The target was cystatin-B from Cyprinoidei: MPGGFTSVRPVTPEVTNICLKVKSDIEEKAGTNFEVYTPLSFASQVVQGTNYRVKVNVGGDACVHAMIFEALPVYGGKLTVTRVQYPKSLCDPLIRF

The starting antibody Fv, with its heavy chain (HC) and light chain (LC) each numbered sequentially, was: VH: QVQLVQSGAEVKKPGSSVKVSCKASGGSVSDFVVSWVRQAPGQGLEWMGWILFIVDTTNYAQKFQGRVIITADESSNTAYMELNSLKSEDTAVYYCAKVGVDYSESSRSDAIEWLDIWGQGTMVTVSS VL: DIVLTQTPLSLPVSLGDQASISCRSSQSLVLSNGNNSLHWYLQKPGQSPKLLIYKASNRASGVPDRFSGSGSGTDFTLKISRVEAEDLGVYFCSQWLISTPVTFGAGTKLELK

The two are predicted to dock like this:
């Protein structure tokens, strides 16, 4: 399914795990450490891997939006945080960066 | 709906270098593989290499190893192919292409790739 | 490297003819899921190549149904049921198995008699 991003939907266990694995990378780009870190929703895009656009609650109404790339095994299978928007609010739509 | 627009034709002397640009629109150059292919006048297609910028990975055909450098710049959304130590045999049209891919989650190692969207080509002429 | 052999190299036709182009691979291109990593491109005169068929038999967007691809493993065929003037040009098959270099057939020039 090459092409654009899917519609936004609630996180799955798999996407939640991806968000947890890259937490420190997201914190580095956001410039702060998060005591609360609850992935909420995502959209995804198939390329030479999968691009995930994720919304993570970081306490109260505060969120971070992040772009996470999971490479295909042939390209190493690595998770890379490519973009972070912080601060965002819970109601801010998860849209293209 | 990715589109690729390449830089204009170039005339070069033997021993010099050329750097061809490939600007993407409708998608980020960092998110897909960009491949480079050339075609000498009246001849077939010859693969040169590719880049997947987001994971800083390149692969070059053995023939071009040591002479070709493929890069990308996310801020300008542009891929580049630089060919050094030019010879008259390097006279060709150079194409960039977005690589299409198909895979399933259960068979990610069996991904299939093709040259999905091609740039318009850049003629490079190497002559004394 | 995987060698792709196209036959014929030149195919003179009249408009309205059926045309058939063969591509033979030096190695099997079928994957465990049954898909084949064999693609067809058309290069019209003065233009860049364009994707015609991917995964042996899937038409790219906007490609008329008079084009069909078939075959599996090592032997592949592209057919044009009724050649039109816009179909003239050079047809290339190509393969891209993971971990191997991309290779192309030498091309088949479809031209008027």
């Amino acid at each position: 399914m090459p092409g654009g991003f899917t519609s936004v939907r609630p996180v799955t266990p798999e996407v939640t795990n991806i968000c947890l694995k890259v937490k420190s990378d997201i914190e580095e780009k956001a410039g702060t450490n998060f005591e609360v870190y609850t992935p909420l929703s995502f959209a995804s895009q198939v390329v030479q891997g999968t691009n995930y656009r994720v919304k993570v609650n970081v306490g109260g109404d505060a969120c971070v939006h992040a772009m996470i790339f999971e490479a295909l095994p042939v390209y190493g299978g690595k998770l890379t945080v490519t973009r972070v928007q912080y601060p965002k609010s819970l109601c801010d739509p998860l849209i293209r960066f | 709906q990715v589109q690729l627009v390449q830089s204009g034709a170039e005339v070069k002397k033997p021993g010099s270098s050329v750097k061809v640009s490939c600007k993407a629109s409708g998608g980020s150059v960092s998110d897909f593989v960009v491949s480079w292919v050339r075609q000498a006048p009246g001849q077939g297609l010859e693969w040169m290499g590719w880049i997947l910028f987001i994971v800083d990975t390149t692969n070059y055909a053995q023939k071009f190893q040591g002479r070709v450098i493929i890069t990308a710049d996310e801020s300008s959304n542009t891929a580049y192919m630089e060919l050094n130590s030019l010879k008259s045999e390097d006279t060709a049209v150079y194409y960039c292409a977005k690589v299409g891919v198909d895979y399933s989650e259960s068979s990610r190692s069996d991904a299939i790739e093709w040259l999905d969207i091609w740039g318009q080509g850049t003629m490079v002429t190497v002559s004394s | 490297d995987i060698v792709l052999t196209q036959t014929p190299l030149s195919l003179p036709v009249s408009l309205g003819d059926q045309a058939s182009i063969s591509c033979r691979s030096s190695q099997s291109l079928v994957l465990s899921n049954g898909n084949n990593s064999l693609h067809w491109y058309l290069q019209k005169p003065g233009q860049s190549p364009k994707l015609l068929i991917y995964k042996a038999s899937n038409r790219a967007s906007g490609v008329p149904d008079r084009f069909s691809g078939s075959g599996s493993g090592t032997d592949f065929t592209l057919k044009i049921s009724r050649v039109e003037a816009e179909d003239l040009g050079v047809y290339f098959c190509s393969q891209w198995l993971i971990s191997t270099p991309v290779t192309f057939g030498a091309g088949t020039k479809l031209e008027l008699k």

All complexes described here were computer models, and the binding outcomes were predicted from them rather than measured.

## Round 1: HC position 113

HC E113I, in CDR-H3, scored level with the starting design. The mutation exchanged a negative charge for a branched hydrocarbon, but neither antibody could be placed on the target with confidence, so there were no reliable contacts to compare. The starting design remained the incumbent, the best design so far.

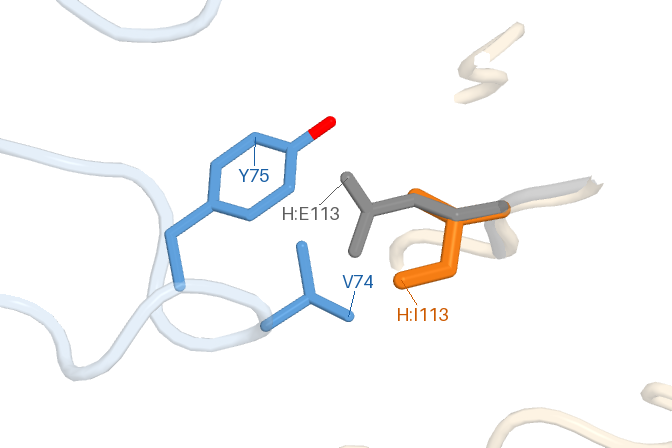
HC E113I near target Val74 and Tyr75, with the old binder superimposed on the new pose; in close-ups the old side chain is gray, the new one orange and target residues blue. The close-ups each come from a single predicted structure, whose polar contacts are dashed; some don't hold up in repeat predictions, and the text doesn't count them.

## Round 2: Three positions in CDR-H3

HC V101R, R108K and E113I together were predicted to improve binding, and a well-defined complex emerged. HC Arg101 hydrogen-bonded to the backbone of target Val47 and lay against Gln48 and Leu72, all loop residues. HC Lys108 formed salt bridges with target Glu14 and Glu70, also packing against the latter, and a hydrogen bond with Tyr52. HC Ile113 rested on target Val74 and Tyr75 in a short helical segment.

The chemistry was complementary: arginine offered hydrogen-bond donors that valine's side chain lacked, lysine met acidic partners, and isoleucine covered a hydrophobic surface. E113I had not sufficed alone, so at least one of the other mutations was evidently needed. All three entered the new incumbent.

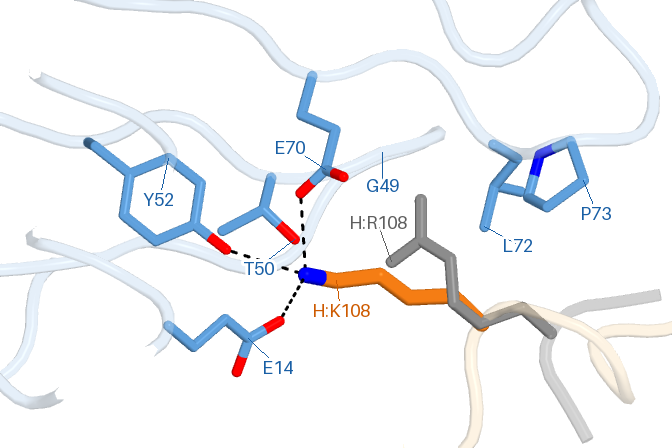
HC R108K among target residues including Glu14, Tyr52 and Glu70.

## Round 3: HC positions 54, 100 and 109

The combination of HC I54V, G100N and S109G ranked far lower than the incumbent and was discarded. The model no longer settled on a pose. HC Ile54, in CDR-H2, had packed against Phe69 on a target strand, while HC Gly100 and Ser109 had only grazed target Gln48 and Pro73, respectively. Valine may have shortened the reach to Phe69, and removing one glycine while adding another may have reshaped CDR-H3. These effects could not be separated.

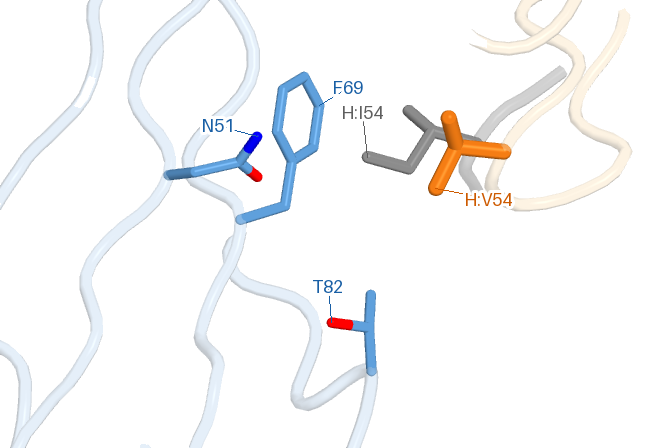
HC I54V superimposed on the incumbent's pose, beside target Asn51, Phe69 and Thr82.

## Round 4: HC position 99

HC V99Y left predicted binding essentially unchanged. Valine and tyrosine both hydrogen-bonded to target Gln48 through their own backbone, an interaction that needs no particular side chain. Elsewhere, HC Ile54 gained contact with target Thr82 and LC Trp96 with Tyr75, while HC Ile113 lost Val74. These shifts may have offset one another, and the incumbent stood.

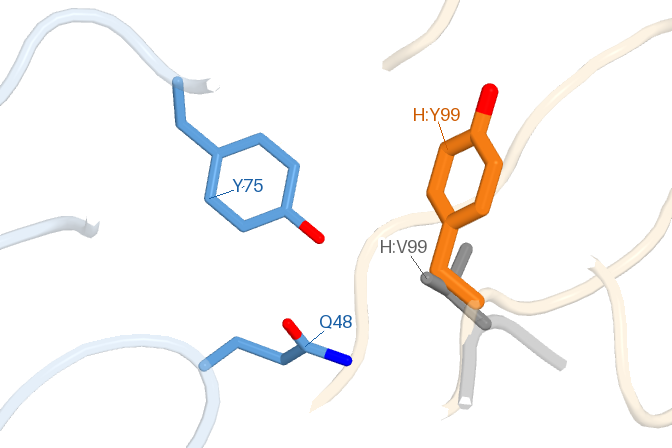
HC V99Y with target Gln48 and Tyr75.

## Round 5: CDR-H2, CDR-H3 and CDR-L3

A variant carrying HC L52A, S109N and A111V with LC I98L was inferior by the score. It had no reliable pose and was set aside. In the incumbent, HC Leu52 had touched both target Phe69 and Tyr75, and alanine would probably have left a gap between those rings. The other mutations altered HC Ala111 against target Leu72, LC Ile98 against Pro73 and Val74, and HC Ser109 at the edge of Pro73. Any of the four could have contributed.

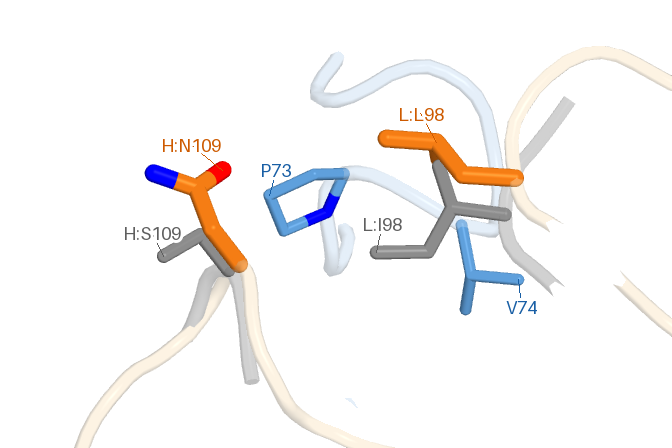
LC I98L and HC S109N near target Pro73 and Val74.

## Round 6: HC positions 54, 103, 109 and 111

HC I54L, Y103F, S109V and A111P were predicted to impair binding severely. No dependable complex remained, and the incumbent was kept. HC Tyr103 had lain across the target's N-terminal Met1 and Pro2 as well as Val46 and Val47; phenylalanine kept its ring but lacked the hydroxyl. Proline in place of HC Ala111, next to target Leu72, would have restricted the loop backbone and removed an amide hydrogen. That was a plausible cause, but the mutations facing target Phe69 and Pro73 came with it, so none could be singled out.

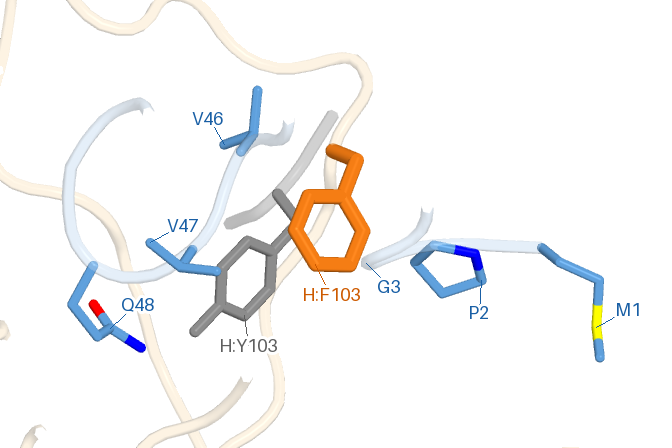
HC Y103F with target residues including Met1, Pro2, Val46 and Val47.

## Round 7: HC position 52

On its own, HC L52Y scored far below the incumbent and was rejected. Leucine had packed against target Phe69 and Tyr75, whereas the tyrosine variant could not be positioned confidently. Aromatic neighbours might seem to invite another ring, but the result suggested a snug site, suited to leucine's shape and unable to take a longer, more rigid side chain.

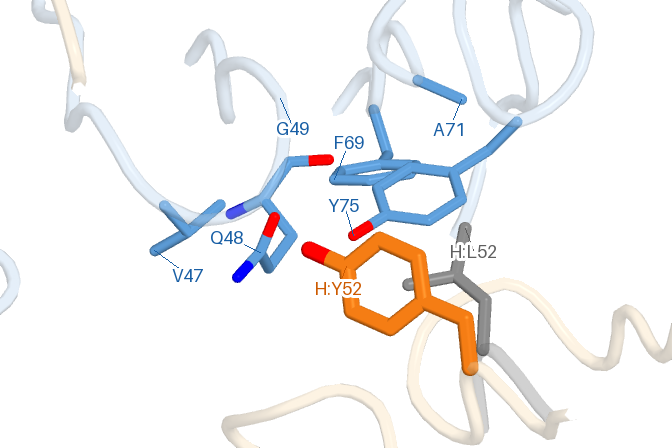
HC L52Y superimposed on the incumbent's pose, among target residues including Gln48, Phe69 and Tyr75.

## Round 8: HC positions 54, 99 and 104, and LC position 98

With HC I54L, V99Y and S104E plus LC I98G, the design ranked higher. HC Leu54 retained target Phe69 and also reached Thr82. HC Tyr99 kept the backbone hydrogen bond to target Gln48 and added packing on Tyr75. HC Glu104, like the serine before it, made no persistent contact.

LC Gly98 gave up isoleucine's packing on target Pro73 and Val74, merely brushing Val74. Meanwhile LC Trp96 gained Val74 and Tyr75, and HC Ile113 lost both. Removing the LC side chain may have let the tryptophan settle against this helical segment, though no mutation could claim the gain, and V99Y alone had been neutral. All four were carried forward in the new incumbent.

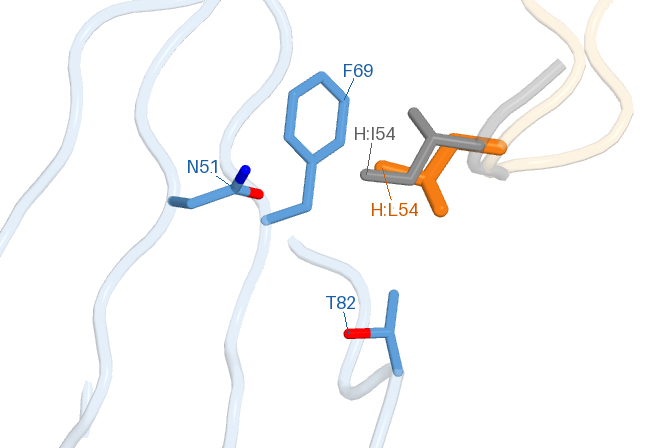
HC I54L beside target Asn51, Phe69 and Thr82.

## Round 9: LC position 58

LC N58T, in CDR-L2, ranked about even with the incumbent. Neither asparagine nor threonine made a lasting contact with the target, consistent with a mild polar exchange outside the interface. It was not adopted.

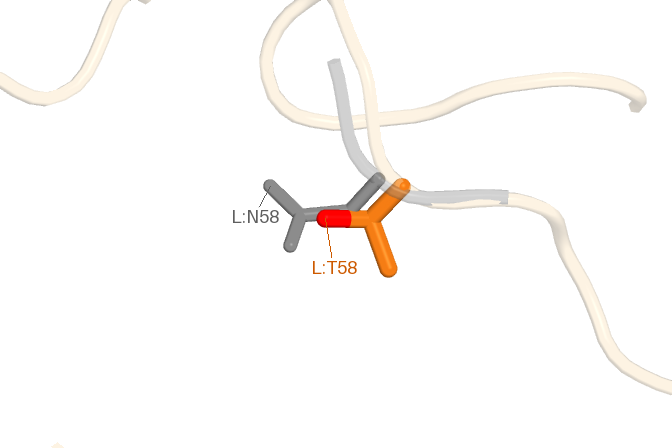
LC N58T, with no target residue close enough to be drawn.

## Round 10: All three HC loops

HC V33F, L52I, G100E and R101Y produced a design greatly inferior by the score. Its pose was uncertain, and it was dropped. HC Val33, in CDR-H1, had fitted against target Gln48 and Tyr75, where phenylalanine may have been too large. Isoleucine changed the branching of HC Leu52 beside target Phe69 and Tyr75. Glutamate put a charge near target Gln48, and tyrosine replaced the arginine that had bonded to the Val47 backbone. Several neighbouring interactions were thus at risk together.

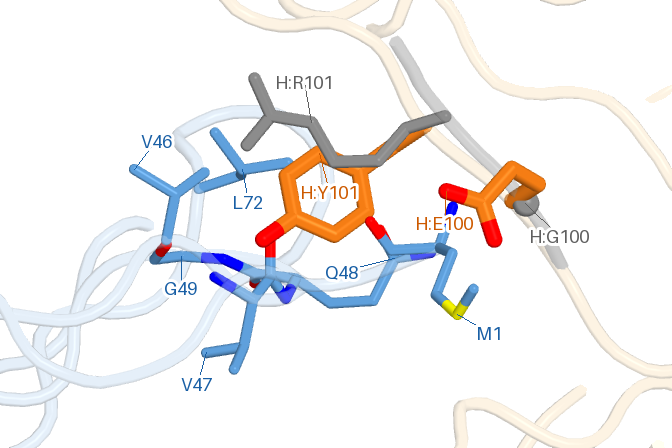
HC R101Y and G100E superimposed on the incumbent's pose, near target residues including Val47, Gln48 and Leu72.

## Round 11: CDR-H2 and LC position 98

HC W50L, L52K and T57W, combined with LC G98R, ranked much lower, and the incumbent stayed. The variant had no convincing pose. HC Trp50 and Leu52 had both packed on target Tyr75, with HC Thr57 at its fringe and LC Gly98 skimming Val74. The mutations removed a broad ring, introduced two positive charges and added bulk at the rim. Collectively, they probably spoiled the fit around this largely hydrophobic patch.

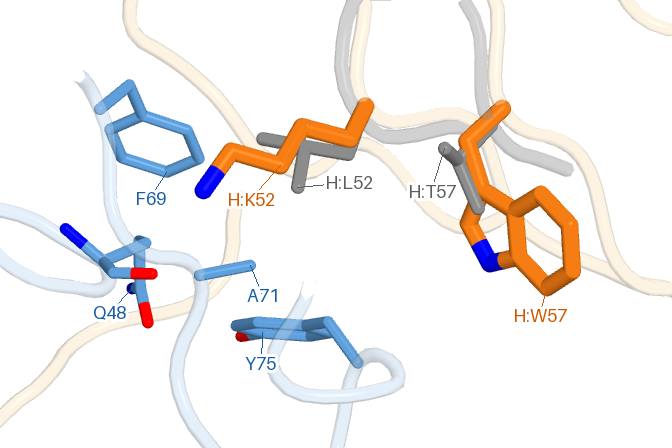
HC L52K and T57W superimposed on the incumbent's pose, with target Gln48, Phe69, Ala71 and Tyr75.

## Round 12: HC position 103

The single mutation HC Y103S was predicted to impair binding. Tyrosine had covered target Met1, Pro2, Val46 and Val47, but serine reached only Val46. HC Ile113 regained target Tyr75, which evidently did not compensate. Because serine retained a hydroxyl, the loss pointed to the value of a large ring spanning the target's N-terminus and the valines nearby. Tyr103 was kept.

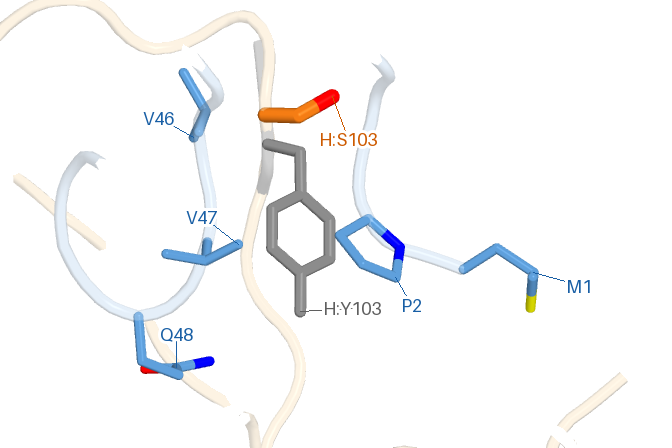
HC Y103S with target Met1, Pro2, Val46, Val47 and Gln48.

## Round 13: Four positions in CDR-H3

HC Y99V, G100E, R101Y and A111T scored far below the incumbent, although a pose survived. HC Val99 only skimmed target Gln48 and Tyr75, without the backbone hydrogen bond. HC Tyr101 packed on target Val46, Gln48 and Leu72 but lacked arginine's bond to Val47, and HC Glu100 found no stable partner. HC Leu54 also lost target Thr82, and HC Tyr103 slipped from Met1 and Pro2.

There were gains: HC Thr111 added target Val74 to its Leu72 contact, HC Ile113 reached Val74, HC Tyr103 met Leu72, and HC Lys108 bonded to Tyr52. These apparently could not replace the lost interactions. Valine at HC position 99 had supported the Gln48 bond earlier, so its loss suggested a wider shift of the loop. The variant was not retained.

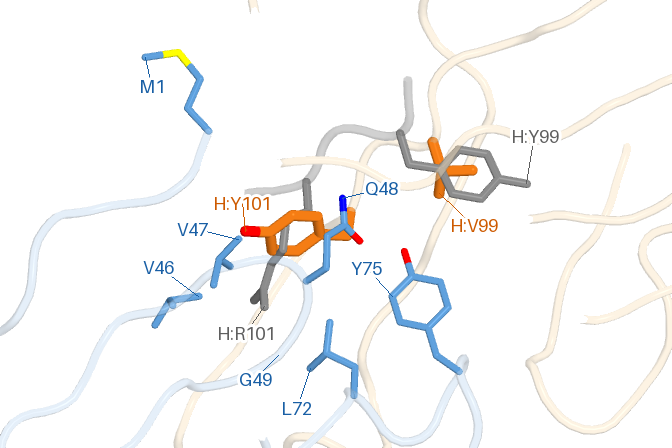
HC R101Y and Y99V near target residues including Val47, Gln48, Leu72 and Tyr75.

## Round 14: HC position 33

HC V33W was predicted to impair binding greatly and was rejected. Valine had nestled against target Gln48 and Tyr75; with tryptophan, no trustworthy pose was found. The likeliest explanation was crowding, which also fitted the phenylalanine variant of round 10, although only this round isolated the position.

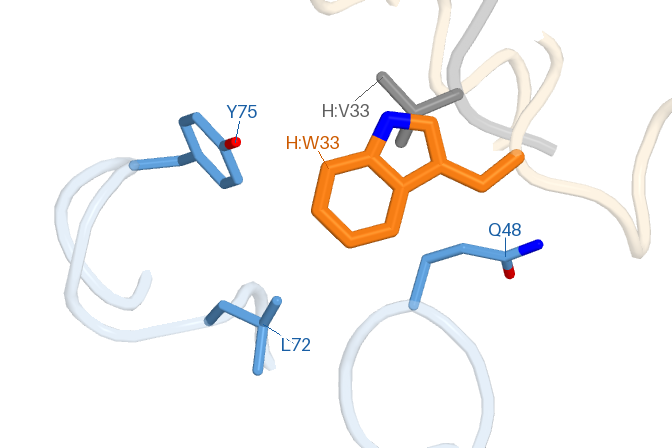
HC V33W with target Gln48, Leu72 and Tyr75.

## Round 15: HC position 53

HC F53L, in CDR-H2, was markedly superior by the score and became the incumbent. Neither phenylalanine nor leucine touched the target consistently, so direct contacts did not explain the gain. Nearby, however, HC Val55 now packed on target Lys78 and HC Thr57 hydrogen-bonded to it, while HC Ile113 recovered Tyr75. The smaller side chain may have let CDR-H2 adopt a shape that presented its other residues better.

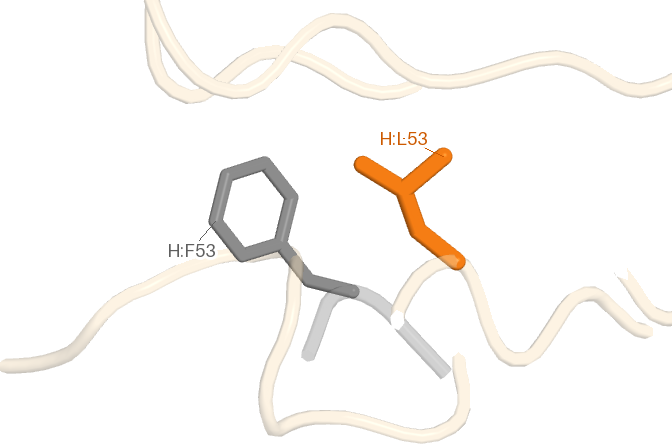
HC F53L, with no target residue near enough to appear.

## Round 16: CDR-H2 and CDR-H3

HC L52T, L54F, R101G and Y103H together ranked far lower, leaving the incumbent in place. The complex could no longer be modelled confidently. Threonine offered less hydrophobic surface than HC Leu52 to target Phe69 and Tyr75, and phenylalanine added bulk where HC Leu54 had fitted Phe69, Thr80 and Thr82. Glycine removed the HC Arg101 side chain from target Val47 and Gln48, while histidine gave a smaller, more polar ring than HC Tyr103 at the target's N-terminus. Their individual costs remained unknown.

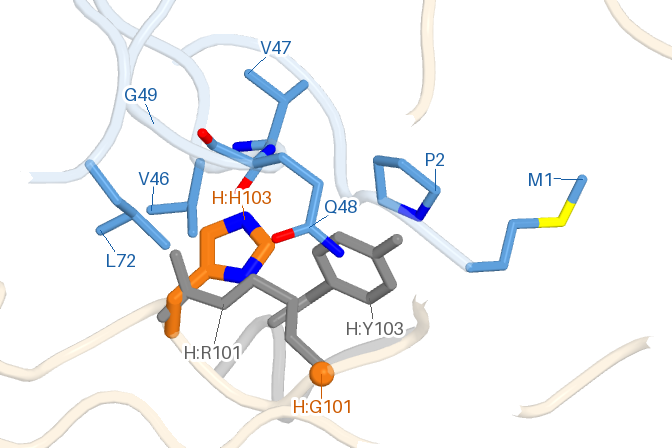
HC Y103H and R101G superimposed on the incumbent's pose, near target residues including Met1, Pro2, Val47 and Gln48.

## The resulting design

The best design came from round 15 and ranked far higher than the start, with a confidently modelled interface. It carried HC F53L, I54L, V99Y, V101R, S104E, R108K and E113I, together with LC I98G.

Its sequence was: VH: QVQLVQSGAEVKKPGSSVKVSCKASGGSVSDFVVSWVRQAPGQGLEWMGWILLLVDTTNYAQKFQGRVIITADESSNTAYMELNSLKSEDTAVYYCAKYGRDYEESSKSDAIIWLDIWGQGTMVTVSS VL: DIVLTQTPLSLPVSLGDQASISCRSSQSLVLSNGNNSLHWYLQKPGQSPKLLIYKASNRASGVPDRFSGSGSGTDFTLKISRVEAEDLGVYFCSQWLGSTPVTFGAGTKLELK

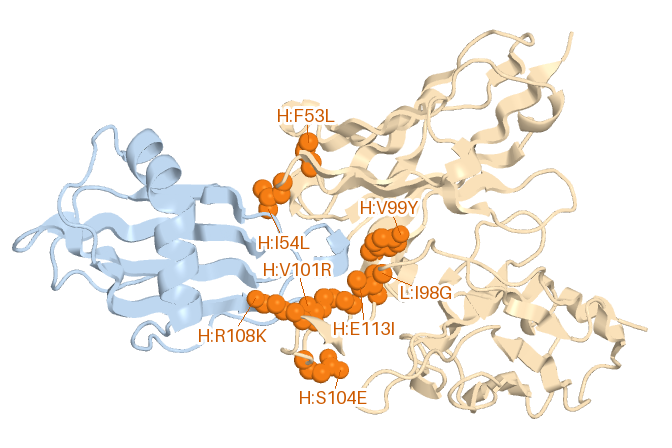
The whole final complex, with the target pale blue, the binder pale orange and side chains that differ from the start as orange spheres.

## What the predictions favored

The predictions favored a close hydrophobic fit around target Tyr75, supplied by HC Val33, Trp50, Leu52, Tyr99 and Ile113 and by LC Trp96, which also covered Val74. Aliphatic side chains at HC positions 52, 54 and 55 suited target Phe69, with the latter two extending along the neighbouring strand. Leucine outperformed phenylalanine at HC position 53, probably indirectly, and accompanied contacts from HC Val55 and Thr57 to target Lys78.

In CDR-H3, the preferred design used the backbone of HC Tyr99 to bond to target Gln48, Arg101 to reach the Val47 backbone, and Lys108 to pair with Glu14 and Glu70. A large ring at HC position 103 covered target Met1, Pro2, Val46 and Val47, and the small HC Ala111 sat against Leu72.

The clearest things to avoid, each tested singly, were tryptophan at HC position 33, tyrosine at 52 and serine at 103. Variants that replaced HC Gly100 or Arg101 also scored far below the incumbent, though always with other mutations present. Overall, the models favored compact side chains beside the target's aromatic rings, broad coverage of its N-terminus, and retention of the polar anchors in CDR-H3.